The target was a DUF5953 family protein from Archangiaceae, possibly a single domain of it. Its site consisted of several strands and the surrounding loops, and the binder was a nanobody of 114 residues.

Target sequence: MTATSRSLSLVAYAPALTRDDGRPLTIVHGMERAFPGLHLGWMISEEGQRIPLQERDAFVSRERKDGGFPLLRNGDDRFRVTVTGWERPAGTSPGGQAQFEVHANLPLNVGGMAAADVLEAVGEGARAFWGHVDPGGRSTP

Starting nanobody sequence: QVQLVESGGGLVQAGGSLRLSCAASGSINPKARMGWYRQAPGKQRELVAAIDHLGYANYADSVKGRFTLSRDNAKNTVYLQMNSLKPEDTAVYYCNVRGDNIYWGQGTQVTVSS

In silico complex, binder last:
Amino acid sequence: MTATSRSLSLVAYAPALTRDDGRPLTIVHGMERAFPGLHLGWMISEEGQRIPLQERDAFVSRERKDGGFPLLRNGDDRFRVTVTGWERPAGTSPGGQAQFEVHANLPLNVGGMAAADVLEAVGEGARAFWGHVDPGGRSTP
Amino acid sequence: QVQLVESGGGLVQAGGSLRLSCAASGSINPKARMGWYRQAPGKQRELVAAIDHLGYANYADSVKGRFTLSRDNAKNTVYLQMNSLKPEDTAVYYCNVRGDNIYWGQGTQVTVSS
Repeated sequence: MTATSRSLSLVAYAPALTRDDGRPLTIVHGMERAFPGLHLGWMISEEGQRIPLQERDAFVSRERKDGGFPLLRNGDDRFRVTVTGWERPAGTSPGGQAQFEVHANLPLNVGGMAAADVLEAVGEGARAFWGHVDPGGRSTP
Repeated sequence: QVQLVESGGGLVQAGGSLRLSCAASGSINPKARMGWYRQAPGKQRELVAAIDHLGYANYADSVKGRFTLSRDNAKNTVYLQMNSLKPEDTAVYYCNVRGDNIYWGQGTQVTVSS
């Protein structure tokens, strides 16, 4: 059985992530500040499992995968919010320079003002120089 | 629920070619990245090639010029054309989709004999 849900997908493009970059944690904290009650305290493992993070801030600060950071989510399946990022190497990105792509997804039922605040926090935290917001997730055309 | 269906693996002589296919059944995030990883016995899984929703592909250095990744967005399918195969390309190849979730295929064996 497949349930159709409405969601927003943000893709933001920013300068490439460095090893000691603080932006992934800034993004996560910004999202949580923009939407009170949001806690991005879980990751989705390579095997697709939802894993609670005991030391979330330390984990986000330490872990780099594919030039980005792990796929994080909140604990609520009915109100699912995710964020992750990965590197675009030079020559494969819209500007020709190596870039950091941030992908955030949140449900449309979060309310328009809250959705805008969360997406703005992502862009600011990433120091994005451009991005776009589109229907995402399991939306229908 | 998304399932990734891989096909096209097999046994081939060095210098030969194979084409791998991966079709996503079900709805995936339209902005998801799709691609292929491989894992040889005793080695860590490594990225082979990935392609974004705009059609931009990137490749591991070891396969550049020999492998070509393409994407059919209407079918949610990616294809990996593998030419000039070498014994070191022998591995299980896994399809991957990453966006608001992570999905993996079950893997398809590619064996390149010398």

Residues were numbered sequentially along each chain, without an antibody scheme. The target's strands presented V11, W86, R88 and D134, and its loops E46, D66, R80, P89 and R138. All structures and effects on binding were estimates from a structure prediction model, presumably reasonable but never measured. Each candidate was made from the template, meaning the best design up to that point.

Candidate 1 combined K31L in CDR1 with D52Y in CDR2. K31 had lain against target V11 and H132 and formed a salt bridge with D134, while D52 had paired with target R88 close to the like-charged E101. Predicted affinity increased, and this became the template. L31 contacted target S9, V11 and D134, and Y52 rested on target W86, R88 and P89. Nonpolar packing and relief of charge repulsion probably outweighed the lost salt bridges, though neither replacement was tested alone here.

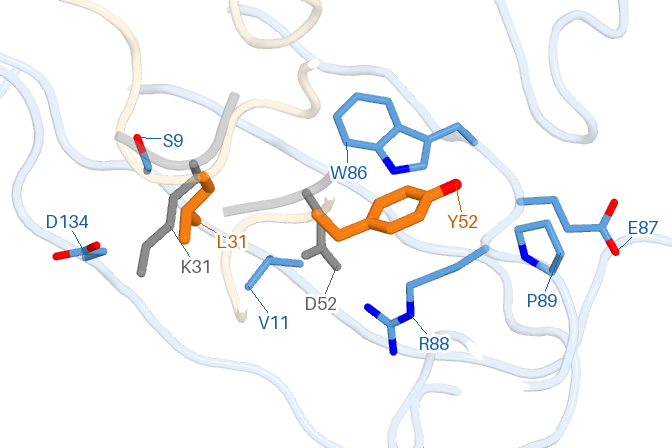
K31L and D52Y near target V11, W86, R88 and D134, with old side chains gray, new ones orange and target residues blue. Throughout, dashed lines are the polar contacts of just the one model drawn; some don't hold up in repeat predictions, and the text doesn't count them.

Candidate 2 carried D100E and I102L in CDR3. D100 had held target R80 through a salt bridge and a backbone hydrogen bond and touched N105; I102 had contacted target L71. The pair underperformed in silico. E100 gained a hydrogen bond to target S7 but lost the salt bridge, and L102 only grazed the target, suggesting that side-chain length and shape mattered in this loop.

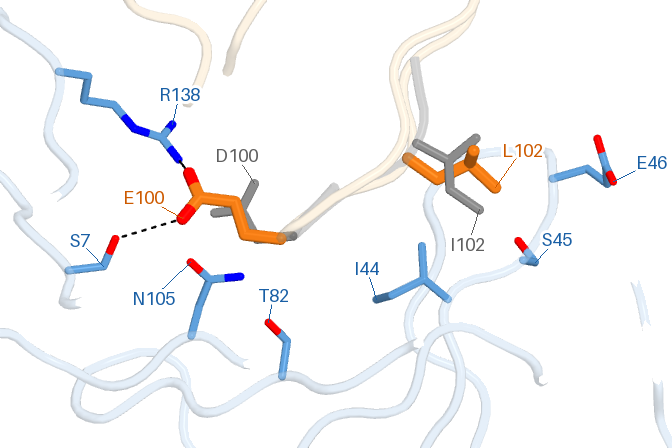
D100E and I102L with target S7, I44, E46 and N105.

In candidate 3, N29H replaced a CDR1 residue hydrogen-bonded to target S9 and N105, and G99F a CDR3 glycine that skimmed target L71, T84, W86 and N105. Together they were predicted to be harmful. H29 kept the bond to target S9 and reached D134 and G137, while F99 lay against target N105. Binder L31 and Y52 lost some packing, so the added bulk may have displaced them.

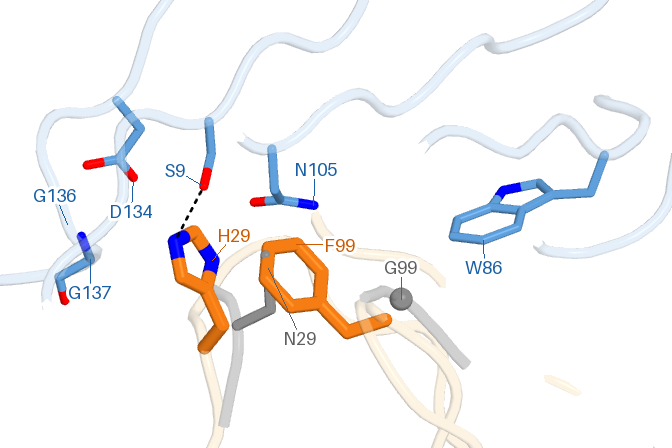
N29H and G99F with target S9, N105, D134 and G137.

Candidate 4 paired Y56H, at a CDR2 position in light contact with target T92, with I102L, beside target L71. Predicted affinity was essentially unchanged, and the template was retained. H56 hydrogen-bonded to the backbone of target T92, and L102 moved against target E46. Gains and losses elsewhere, including loss of the salt bridge from binder D100 to target R80, apparently cancelled.

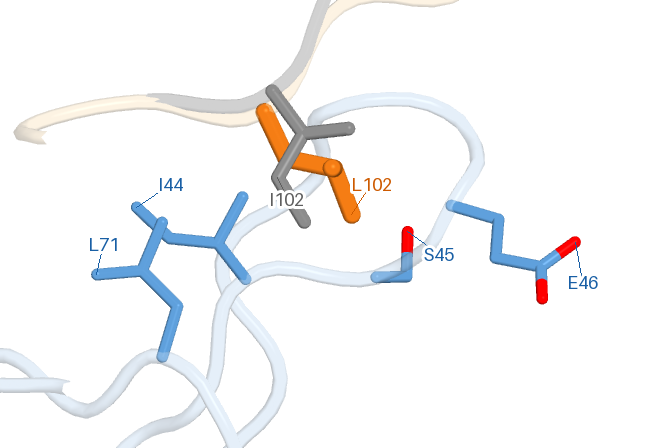
I102L with target I44, S45, E46 and L71.

Candidate 5 introduced L31I, where leucine had met target S9, V11 and D134, and G99D at the loosely contacting glycine. These replacements were expected to reduce affinity. I31 touched target V11 and H103, D99 found no firm partner, and binder N29 lost its bond to target N105. An unpaired charge or the altered branching could have been responsible.

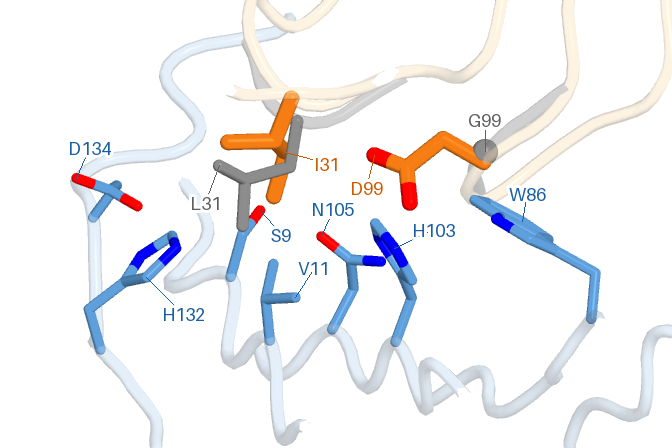
L31I and G99D with target V11, H103 and N105.

Candidate 6 made the single replacement Y52R, removing the ring that lay on target W86, R88 and P89. Predicted affinity decreased sharply. The complex could not be modelled reliably, but a positive charge beside target R88 and the loss of aromatic packing were plausible causes.

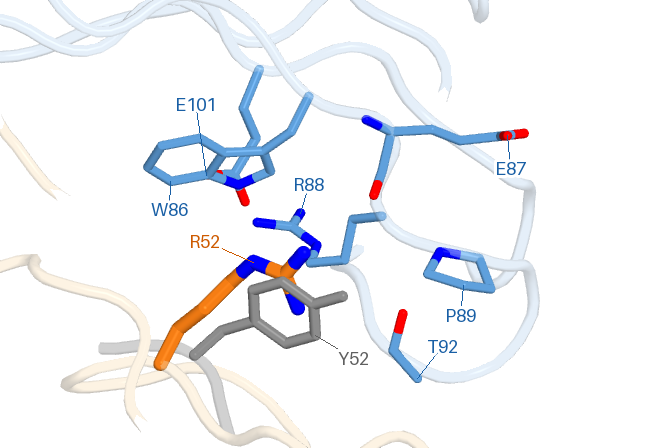
Y52R laid onto the template's pose, with target W86, R88, P89 and E101.

Candidate 7 joined S27M, at a CDR1 serine that brushed target R138, to D100F, at the aspartate engaging target R80 and N105. It was predicted to be very harmful. No dependable binding arrangement emerged, so contacts could not explain the result.

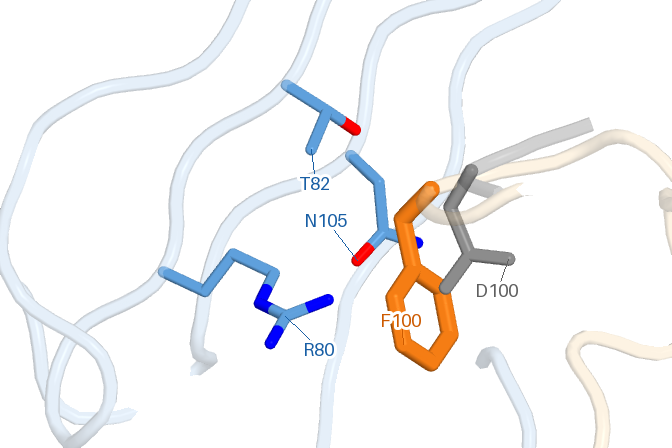
D100F with target R80, T82 and N105.

In candidate 8, D100G alone removed the side chain that paired with target R80. This design greatly underperformed the template in silico and could not be placed with confidence. A short acidic side chain probably suited this arginine-bearing edge of the site, although a second consecutive glycine might also have loosened CDR3.

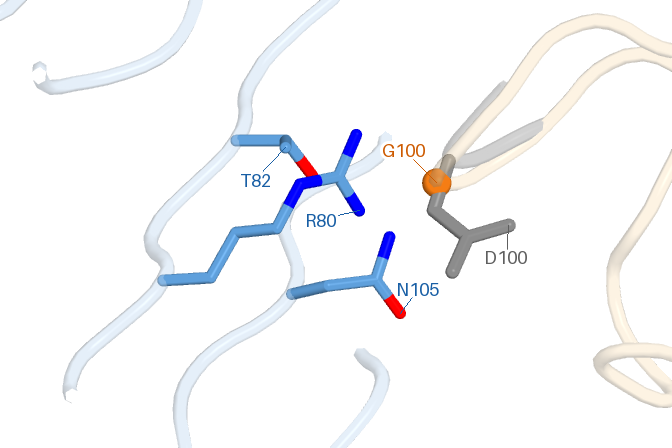
D100G with target R80, T82 and N105.

Candidate 9 carried N58H at a CDR2 position resting against target P89. The replacement was expected to enhance affinity and entered the template. H58 covered target T92 as well as P89, while binder H53 gained a backbone hydrogen bond to target R88 and contact with W130. The ring probably seated CDR2 more fully on the target loop.

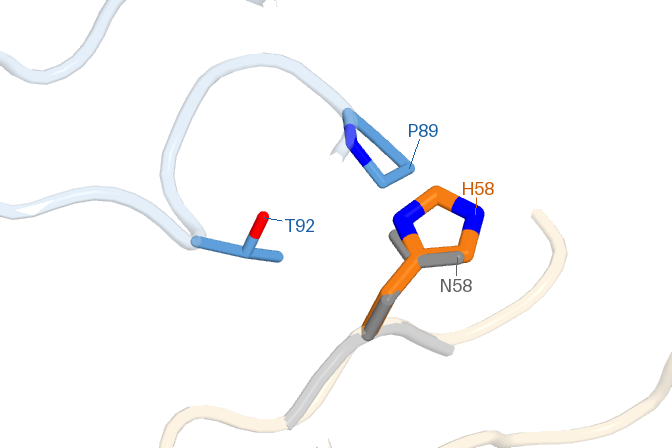
N58H with target P89 and T92.

Candidate 10 tested Y52M, at a tyrosine now contacting target W86, R88, P89 and T92. A large decrease in predicted affinity followed. M52 made only glancing contacts, and binder H53 left target W130. Hydrophobicity alone seemed insufficient where a broad, flat ring had fitted.

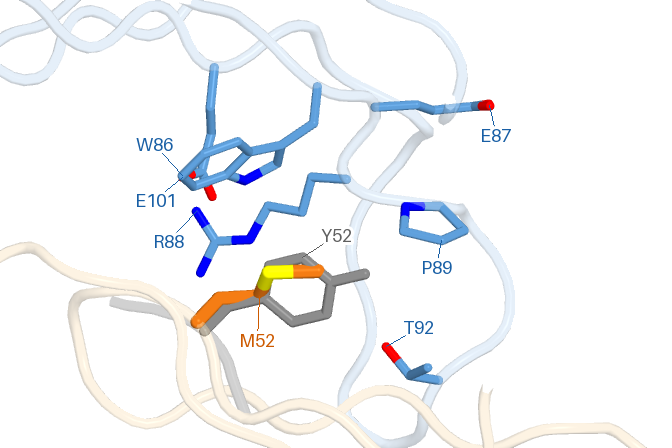
Y52M with target W86, R88, P89 and T92.

Candidate 11 combined P30H and M34W in CDR1. P30 had scarcely reached target D134, and M34 had made no persistent target contact. The candidate outperformed the template in silico and took its place. H30 hydrogen-bonded to target D134 and the backbone of G137, and binder I28 gained a backbone bond with target S139, although binder H53 lost its recent contacts. W34 also lacked a lasting contact, making H30 the likelier contributor, but an indirect effect could not be excluded.

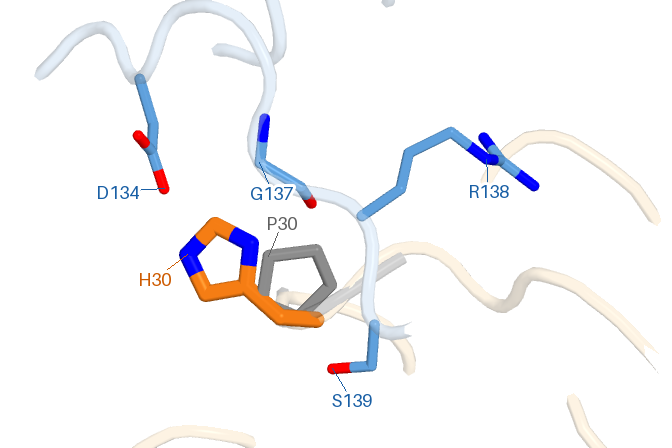
P30H with target D134, G137, R138 and S139.

Candidate 12 carried L31Q and G99W. By then L31 lay only loosely against target S9, V11, W86, H103 and H132, as did G99 against target L71, T84 and W86. The pair was expected to reduce affinity substantially. Q31 hydrogen-bonded to target H132, but the nanobody shifted and CDR1 lost bonds to target N105, R138 and S139. The tryptophan, which packed poorly, may have been too large.

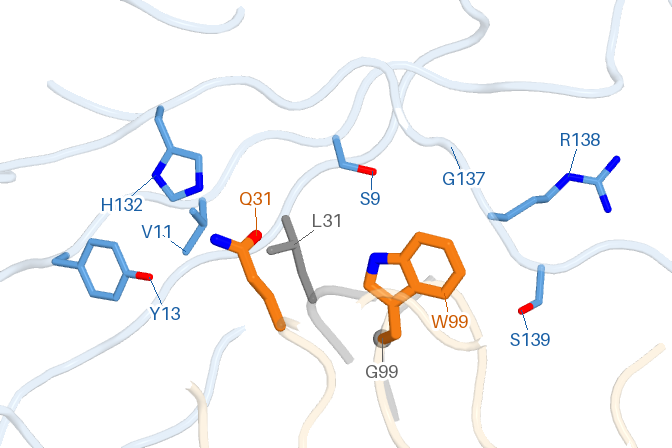
L31Q and G99W with target S9, V11, H132 and G137.

Candidate 13 combined L31P, at the same lightly engaged leucine, with R98F in CDR3. R98 had formed salt bridges with target E46 and D66 and leaned on W86. Predicted affinity fell steeply. F98 retained only the contact with target W86, P31 had no stable partner, and CDR1 lost hydrogen bonds. Lost charge pairing and a proline-distorted loop were both credible explanations.

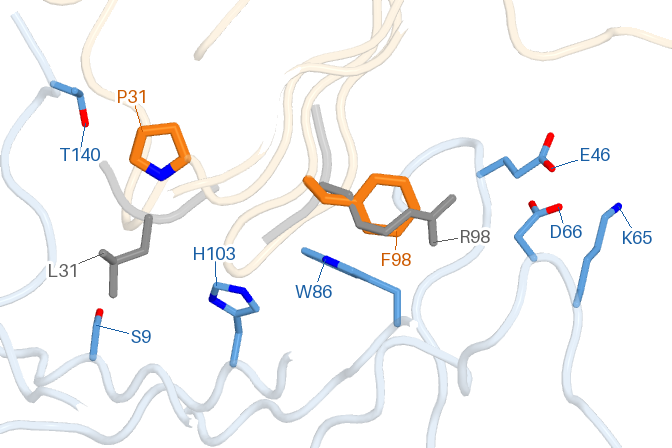
R98F and L31P with target S9, E46, D66 and W86.

Candidate 14 introduced G26R in CDR1 and L54D in CDR2, where G26 had skirted target S139 and P141, and L54 target Y13. The combination was predicted to be harmless but offered no gain and was not kept. R26 found no regular partner, while D54 formed a salt bridge with target R88, perhaps offsetting the hydrogen bonds lost by CDR1.

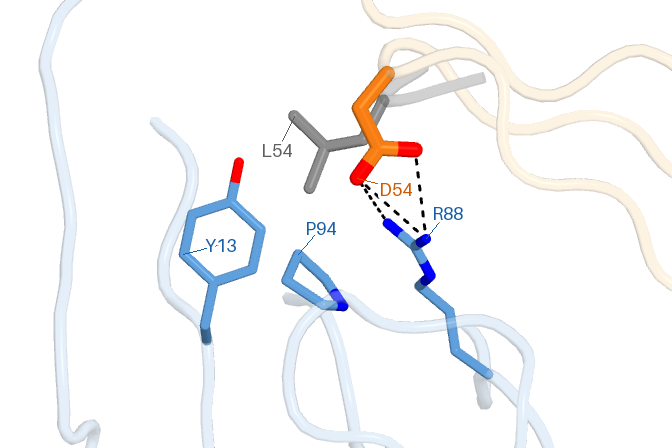
L54D with target Y13, R88 and P94.

In candidate 15, S27D replaced a serine now hydrogen-bonded to target R138, and Y52D removed the ring from target W86, R88, P89 and T92. It underperformed in silico by a wide margin. D27 touched target R138 without those bonds, and D52 again paired with target R88 near the acidic E101. The result fitted a preference for a ring at binder position 52, though S27D may have contributed.

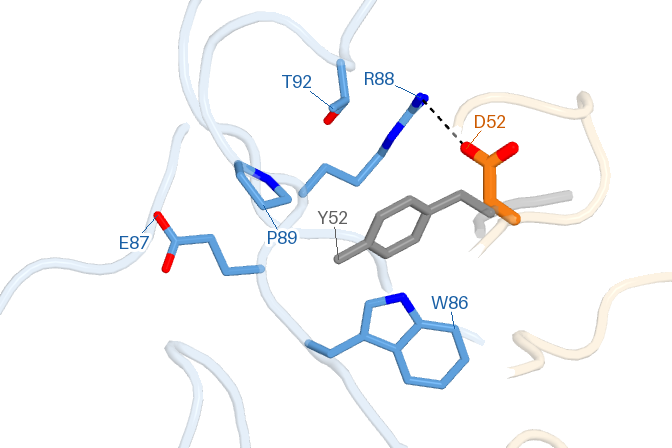
Y52D with target W86, R88, P89 and T92.

Candidate 16 made L31A and G99L, at residues lying lightly against target V11 and L71, respectively, among others. These were predicted to be strongly harmful, and no reliable complex was obtained. Every replacement of binder G99 had accompanied a decline, suggesting a need for glycine's size or flexibility, but none was tested alone.

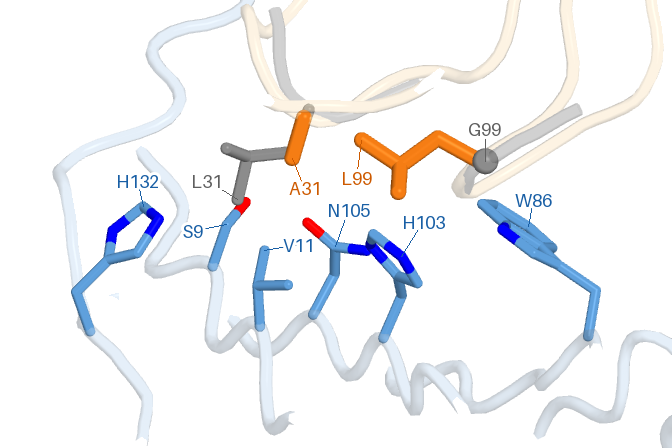
L31A and G99L with target S9, V11, W86 and N105.

Candidate 17 carried only L54F, at the leucine bordering target Y13. Predicted affinity decreased. F54 still made just marginal contact with target Y13, while CDR1 lost bonds to target R138 and S139. The local contacts did not explain this distant effect.

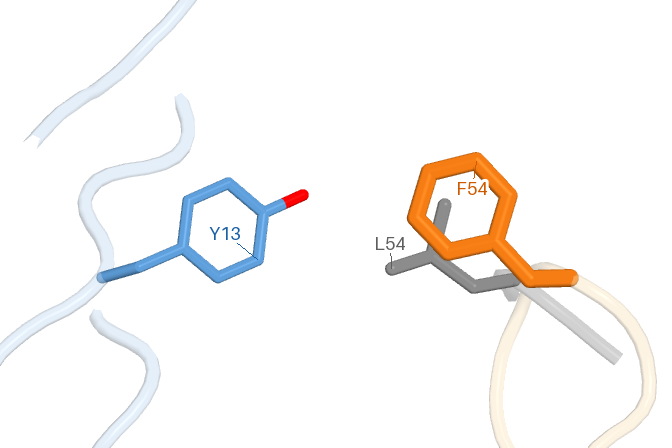
L54F with target Y13.

Candidate 11 was the best design overall. It carried K31L, D52Y, N58H, P30H and M34W, far outperformed the starting nanobody in silico, and had a confidently modelled interface.

Final sequence: QVQLVESGGGLVQAGGSLRLSCAASGSINHLARWGWYRQAPGKQRELVAAIYHLGYAHYADSVKGRFTLSRDNAKNTVYLQMNSLKPEDTAVYYCNVRGDNIYWGQGTQVTVSS

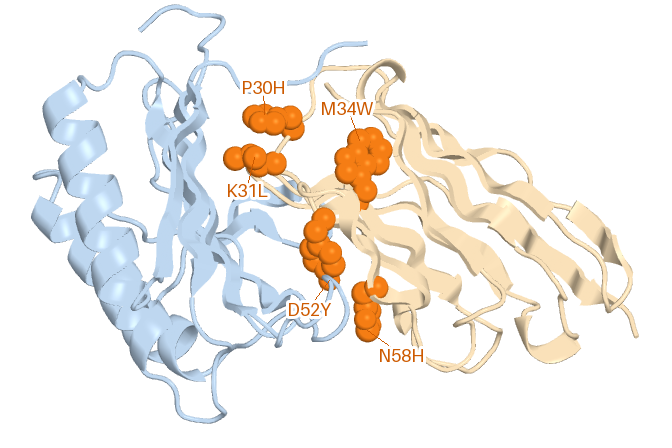
The final complex, with the target pale blue, the binder pale orange and side chains differing from the start as orange spheres.

The predictions favored a binder that engaged this target with all three CDRs. In CDR2 they favored rings: tyrosine at 52 against target W86, R88 and P89, and histidine at 58 against target P89 and T92. In CDR1 they favored hydrogen bonding, from N29 to target S9 and N105, and from S27, the I28 backbone and H30 to the target stretch from D134 to S139. H30 was only tested with W34, and leucine was the preferred residue at 31 in paired replacements. In CDR3 they favored complementary charges, with R98 facing target E46 and D66 and D100 near target R80 and R138, separated by a glycine. They argued most directly against non-aromatic residues at binder position 52, removing the aspartate at 100 and placing phenylalanine at 54, and less certainly against losing R98 or adding a side chain at 99.